# Tuning a minibinder against a DUF4125 protein

The target is a DUF4125 domain-containing protein from Megasphaera, possibly just one domain of it. The site spans helices and loops, mixing aromatic and methionine side chains with charged ones.

Target sequence: MTDLPTSKEDLIAKLIHMEWDMFTAVHNTAGRALCQDDKKTFLIMRTSQFMAWDVPTLCRYYCDVYDAKIHQHNLMTDKYGYMMETTHPAEYAAIKNELPAISMEKRQMIYQILRQQRHWLEATAGAYPNILRSGRPIRQSQAAKGDTAFETYTQGELMTYSIDTLNALWAHMQSLKAKGRNLNEEILQYTAKLYGLNGIAEL

Starting binder, 75 residues: SKKRDILILLKFALSSLMSDIYPKLKEKIKKIIDGDYTSEDLDEVISELKKVINYNYYLAGVVGALEYLKEERKK

A model of the two together, with the target as the first chain:
Amino acid sequence: MTDLPTSKEDLIAKLIHMEWDMFTAVHNTAGRALCQDDKKTFLIMRTSQFMAWDVPTLCRYYCDVYDAKIHQHNLMTDKYGYMMETTHPAEYAAIKNELPAISMEKRQMIYQILRQQRHWLEATAGAYPNILRSGRPIRQSQAAKGDTAFETYTQGELMTYSIDTLNALWAHMQSLKAKGRNLNEEILQYTAKLYGLNGIAEL
Amino acid sequence: SKKRDILILLKFALSSLMSDIYPKLKEKIKKIIDGDYTSEDLDEVISELKKVINYNYYLAGVVGALEYLKEERKK
Repeated sequence: MTDLPTSKEDLIAKLIHMEWDMFTAVHNTAGRALCQDDKKTFLIMRTSQFMAWDVPTLCRYYCDVYDAKIHQHNLMTDKYGYMMETTHPAEYAAIKNELPAISMEKRQMIYQILRQQRHWLEATAGAYPNILRSGRPIRQSQAAKGDTAFETYTQGELMTYSIDTLNALWAHMQSLKAKGRNLNEEILQYTAKLYGLNGIAEL
Repeated sequence: SKKRDILILLKFALSSLMSDIYPKLKEKIKKIIDGDYTSEDLDEVISELKKVINYNYYLAGVVGALEYLKEERKK
């Protein structure tokens, strides 16, 4: 069982609290309050990702989320909006002025991170085909017109990150790669553990 | 507005469901987006989406939006 440092554990708890507030604000505006099963799934998925990140990346992302909070800016709304560039480009054109602009330098960093994450997801799916049983393809080129791929979700989230967070994440990814490690696999290992399962094959 | 938020979530659900797995469900969601639906259509889509929330927790908000539309039809 992994023992996390007190400061990393506290940082993750604070991150998740702020993200949950943003997540529920979007969904409560559109409908009824989320049930406890929805909260459990949210907590597991976000904790898994944050446990697999290093402290520098978590600190930079904390700054992003806190900055959004104090400016009354909802990162979950932004994520939905950014994803529309891929799935509904005409409608995206109508809302893009309401979204923070993405510089060319940031977009280039995002594509670099996406290429590495895509490679890792493909390798993990080769070892554990069950993780693709939803039918969602890894690459957008493999998706039917208008359908999302896994990389579409990843791109949407990365577009909400500051350049400082993207740089920290990239450095973390390079460190893992140098050690022969796979961030996607490590996230899924934490996910399985948090669900009380005996490994990725049981997801 | 509430209507705009609902449409955004419905279109998100439409793109998040794989066309080769959920063609009938996507067809019903398209009808709801277009305003051509019954209360039975809403009930069926709500029921089906609840079965897949565990694989995509973002769909929980779509269920909420559909329940809001169902309540509005009663007025």

All structures and outcomes here are computed, and none is measured. Each trial makes one mutation in the parent, the best design so far, and only improvements carry forward.

## 1. S19->D

Problem: The binder's loop residue S19 hydrogen-bonds to target D147 through both backbone and side chain. What does aspartate do here?

Solution: The modelled interaction gets much weaker, with no reliable pose. The new negative charge probably repels D147.

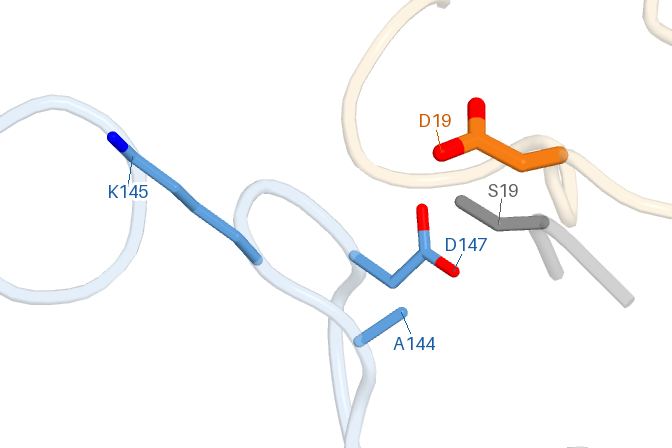
S19->D near target A144, K145 and D147, with the old side chain gray, the new one orange and target residues blue. Only one of the repeated predictions is pictured each time, with dashes for its possible hydrogen bonds; the text follows the consensus of the predictions, so the two can differ.

## 2. L14->F

Problem: L14, in binder helix 1, only grazes target D147. How does phenylalanine fare?

Solution: It makes a far poorer predicted binder that cannot be placed with confidence. The leucine's slight contact does not explain why.

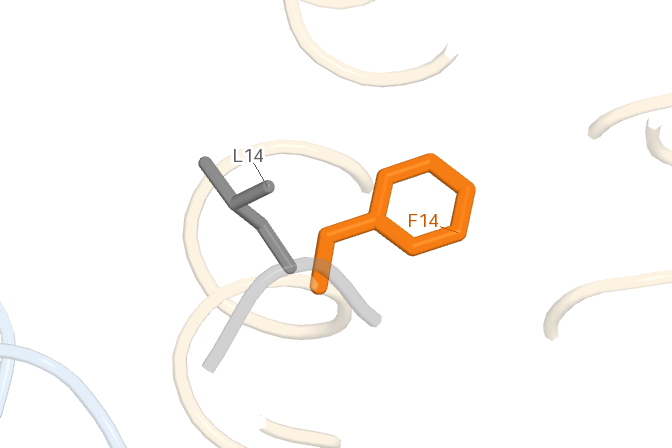
L14->F laid onto the parent's pose, with no target residue close enough to draw.

## 3. G61->V

Problem: The backbone of G61, in binder helix 4, hydrogen-bonds to target H27. What happens with valine?

Solution: The variant is far inferior by the score, and its placement is uncertain. There may be no room for a branched side chain.

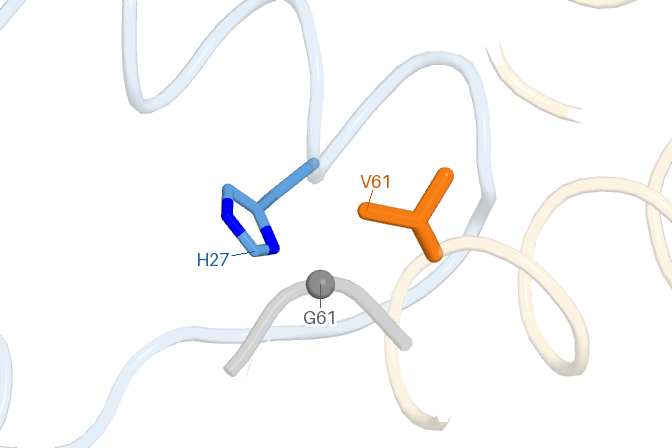
G61->V beside target H27.

## 4. Y58->D

Problem: Y58, in binder helix 4, hydrogen-bonds to target K79 and rests against K79, Y80 and Y153. What if it becomes aspartate?

Solution: The modelled interaction gets stronger, and D58 joins the parent. It forms a salt bridge with K79 and a hydrogen bond with Y80, which apparently outweigh the lost ring.

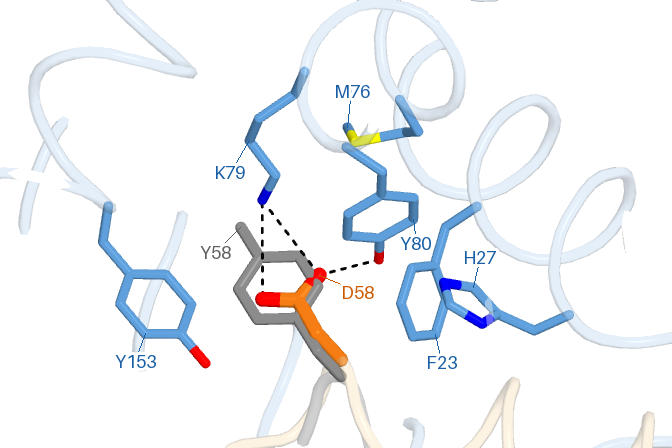
Y58->D among target residues including K79, Y80 and Y153.

## 5. S16->Y

Problem: S16, in binder helix 1, hydrogen-bonds to target Y153 and, through its backbone, to R136. How does tyrosine compare?

Solution: This is a far better predicted binder and becomes the parent. Y16 keeps the backbone bond and lies against R136 and Y153, so the ring's added surface probably helps. Other contacts shift too: binder D58 gains a hydrogen bond to Y153 as binder N56 loses its own.

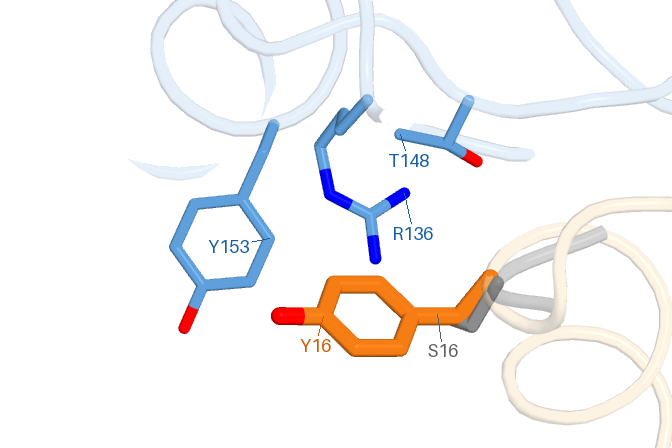
S16->Y with target R136, T148 and Y153.

## 6. F12->P

Problem: F12, in binder helix 1, nestles against target Y80, M83 and Y153. What does proline change?

Solution: The modelled interaction weakens sharply, and no convincing complex emerges. Proline removes the aromatic ring and lacks the backbone NH a helix needs, so both packing and fold may suffer.

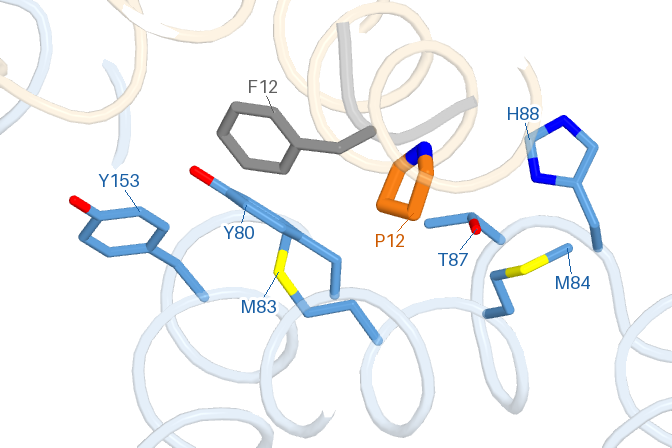
F12->P among target residues including Y80, M83 and Y153.

## 7. S19->Y

Problem: Binder S19 holds target D147 by backbone and side-chain hydrogen bonds. How does tyrosine behave in this loop?

Solution: The result is inferior by the score. Only the backbone bond survives, suggesting that serine's short reach puts its hydroxyl where D147 can use it.

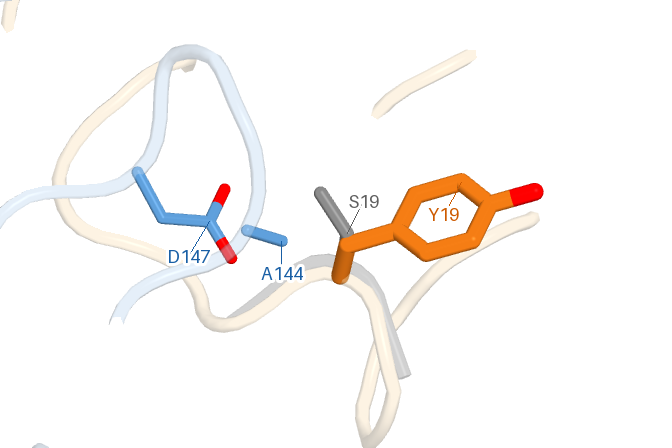
S19->Y near target A144 and D147.

## 8. E67->K

Problem: In the current parent, E67 of helix 4 just brushes target A33. What does reversing its charge do?

Solution: Predicted binding is about the same, so E67 stays. The lysine finds no lasting partner, which suggests a peripheral position.

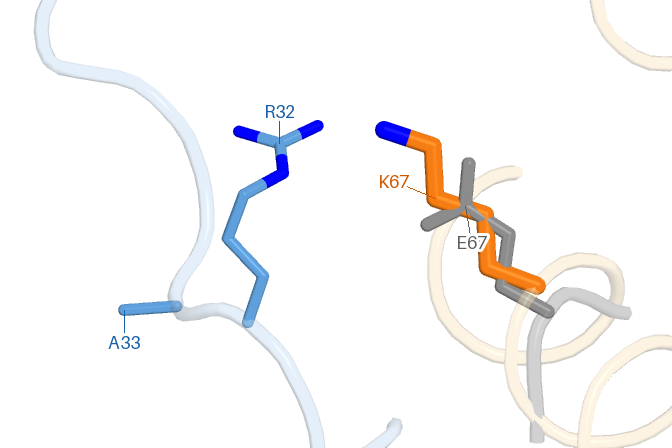
E67->K near target R32 and A33.

## 9. D58->W

Problem: Binder D58 pairs with target K79 and hydrogen-bonds to Y80 and Y153. How does tryptophan compare?

Solution: It gives a much poorer predicted binder. W58 touches the same residues and still forms hydrogen bonds, but the salt bridge is gone. Lost charge and excess bulk probably both contribute.

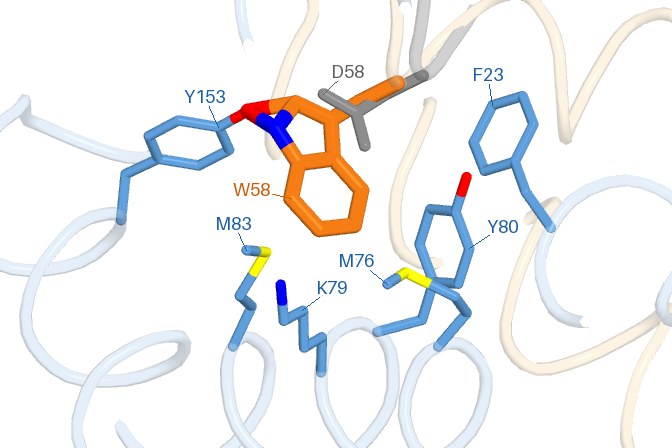
D58->W among target residues including K79, Y80 and Y153.

## 10. K11->Y

Problem: K11, in binder helix 1, lies along target M84, H88 and E91, forming a salt bridge with E91. What happens with tyrosine?

Solution: The variant is superior by the score and becomes the parent. Y11 keeps those neighbours without the salt bridge, and binder L14 now meets H88. A ring seems to suit this patch more than a charge does.

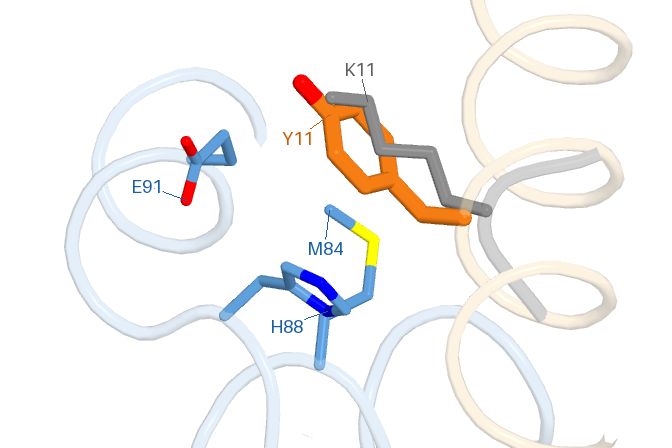
K11->Y with target M84, H88 and E91.

## 11. L17->H

Problem: Binder loop residue L17 has only marginal contact with target D147. What does histidine do?

Solution: The modelled interaction gets weaker. H17 hydrogen-bonds to the backbone of target G135 and presses against R136, but binder Y16 and M18 lose their hold on R136. The new contacts seem to displace more useful ones.

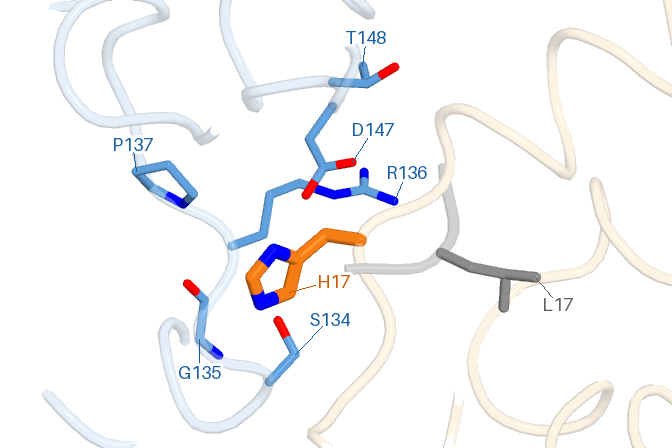
L17->H near target residues including G135, R136 and D147.

## 12. D58->S

Problem: The carboxylate of binder D58 engages target K79, Y80 and Y153. How does a small, neutral serine fare?

Solution: It is inferior by the score. S58 retains only the hydrogen bond to Y153. With tyrosine, tryptophan and serine all trailing aspartate, a compact negative charge looks like the preference here.

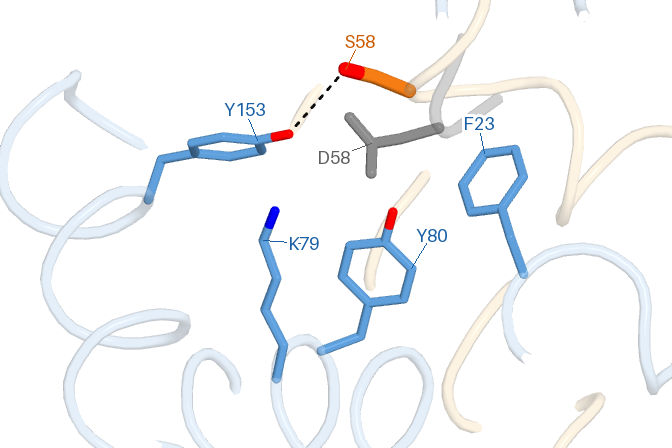
D58->S with target F23, K79, Y80 and Y153.

## 13. K26->G

Problem: K26, in binder helix 2, forms a salt bridge with target D147. What follows from removing its side chain?

Solution: The modelled interaction is essentially unchanged, and the parent keeps K26. Glycine makes no persistent contact, so the bridge apparently adds little.

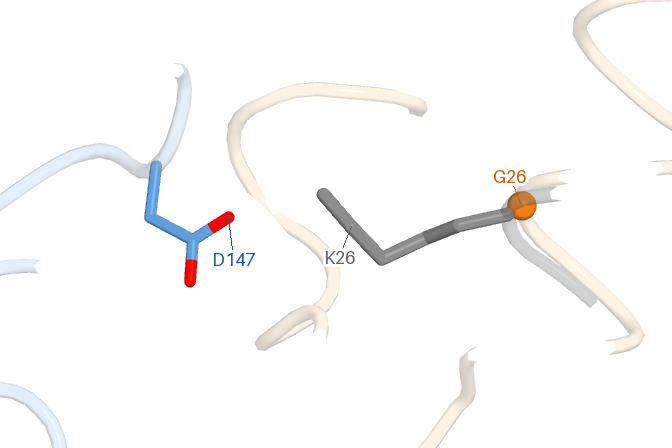
K26->G beside target D147.

## 14. Y16->F

Problem: Binder Y16 leans on target R136 and Y153, with a backbone hydrogen bond to R136. Does its hydroxyl matter?

Solution: The designs are about level by the score, so Y16 remains. F16 loses touch with Y153 but preserves the R136 contacts, pointing to the ring as the useful part.

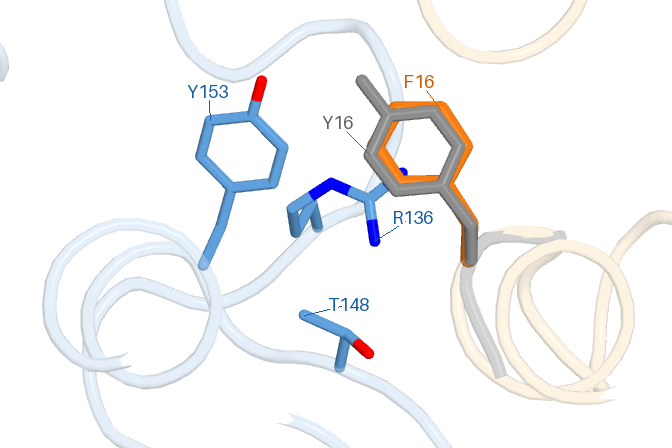
Y16->F with target R136, T148 and Y153.

## 15. L9->G

Problem: L9, in binder helix 1, sits against target Y80. What happens with glycine?

Solution: A far poorer predicted binder results, with no dependable pose. Glycine probably leaves a hydrophobic gap and may also loosen the helix.

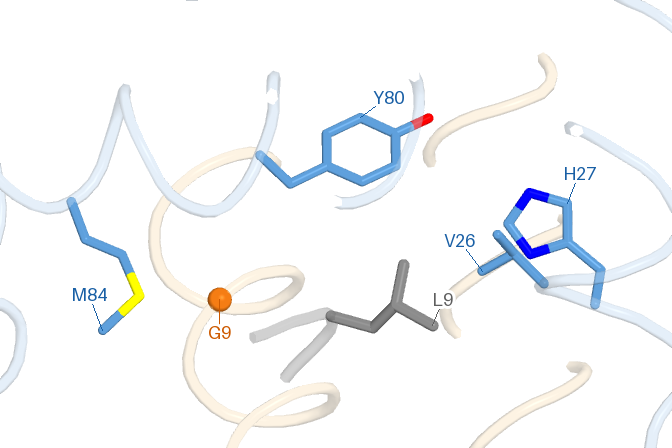
L9->G laid onto the parent's pose, near target V26, H27, Y80 and M84.

## 16. Y11->W

Problem: Binder Y11 covers target M84, H88 and E91. What does a larger ring do?

Solution: Predicted binding hardly moves, and Y11 stays. W11 touches the same residues, so the patch seems to accept either aromatic.

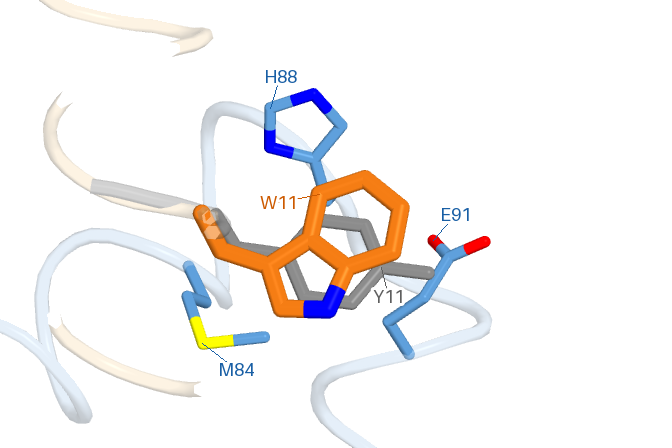
Y11->W with target M84, H88 and E91.

## 17. I53->R

Problem: I53, in a binder loop, scarcely reaches target D38. How does arginine fare?

Solution: The modelled interaction gets stronger, and R53 enters the parent. It lies against target R133 despite their like charges. Elsewhere, binder K2 gains a hydrogen bond to the backbone of target A25, and binder M18 regains contact with target G135. Arginines can stack, but these contacts do not clearly explain the gain.

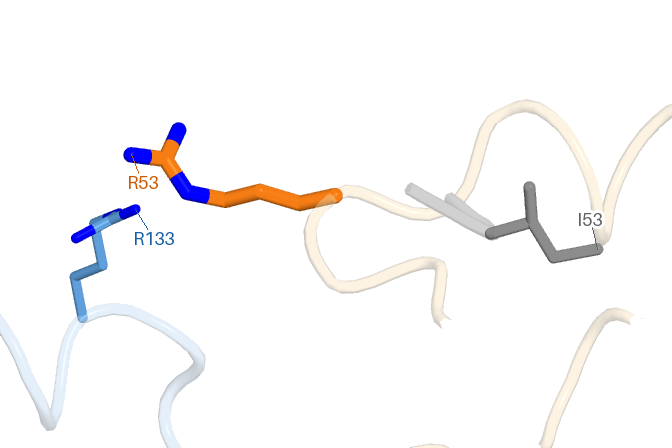
I53->R beside target R133, with the old binder laid onto the new pose.

## 18. Y16->F

Problem: With R53 in place, binder Y16 contacts target R136 through its ring and backbone. What does phenylalanine do in this setting?

Solution: It is about equal by the score, and Y16 is retained. F16 makes the same contacts, again suggesting that the hydroxyl is dispensable.

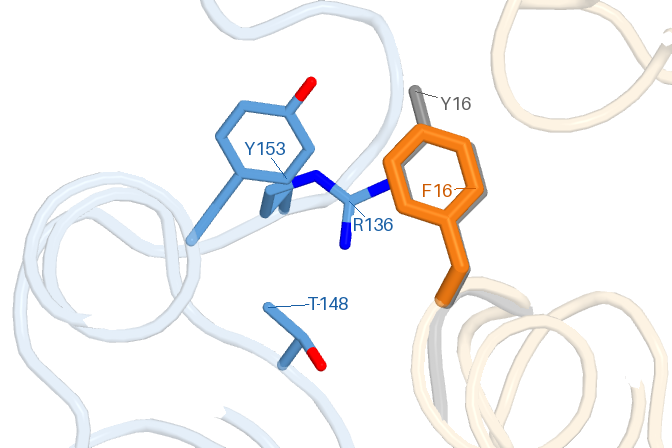
Y16->F near target R136, T148 and Y153.

## What this target wants

The best design combines K11->Y, S16->Y, I53->R and Y58->D. It is a far better predicted binder than the start, with a confidently modelled interface.

Final sequence: SKKRDILILLYFALSYLMSDIYPKLKEKIKKIIDGDYTSEDLDEVISELKKVRNYNYDLAGVVGALEYLKEERKK

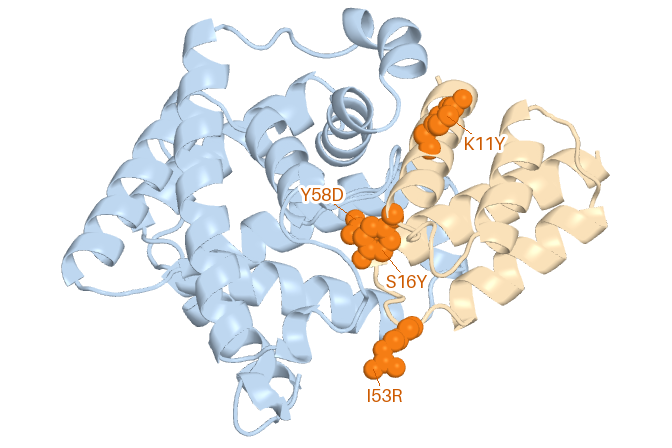
The final complex, with the target pale blue, the binder pale orange and side chains that differ from the start as orange spheres.

The predictions favor large hydrophobic side chains along binder helix 1. L9 and F12 meet the surface around target Y80, tyrosine or tryptophan at binder position 11 covers target M84, H88 and E91, and tyrosine or phenylalanine at binder position 16 lies against target R136.

The favored polar contacts are compact: binder D58 facing target K79, Y80 and Y153, and binder S19 facing target D147. Arginine is preferred over isoleucine at binder position 53, for uncertain reasons, while binder K26 and E67 tolerate the changes tried.

On the binder, the predictions argue against glycine at 9, proline at 12, phenylalanine at 14, histidine at 17 and valine at 61. They also disfavor acid or bulk at 19 and giving up the negative charge at 58.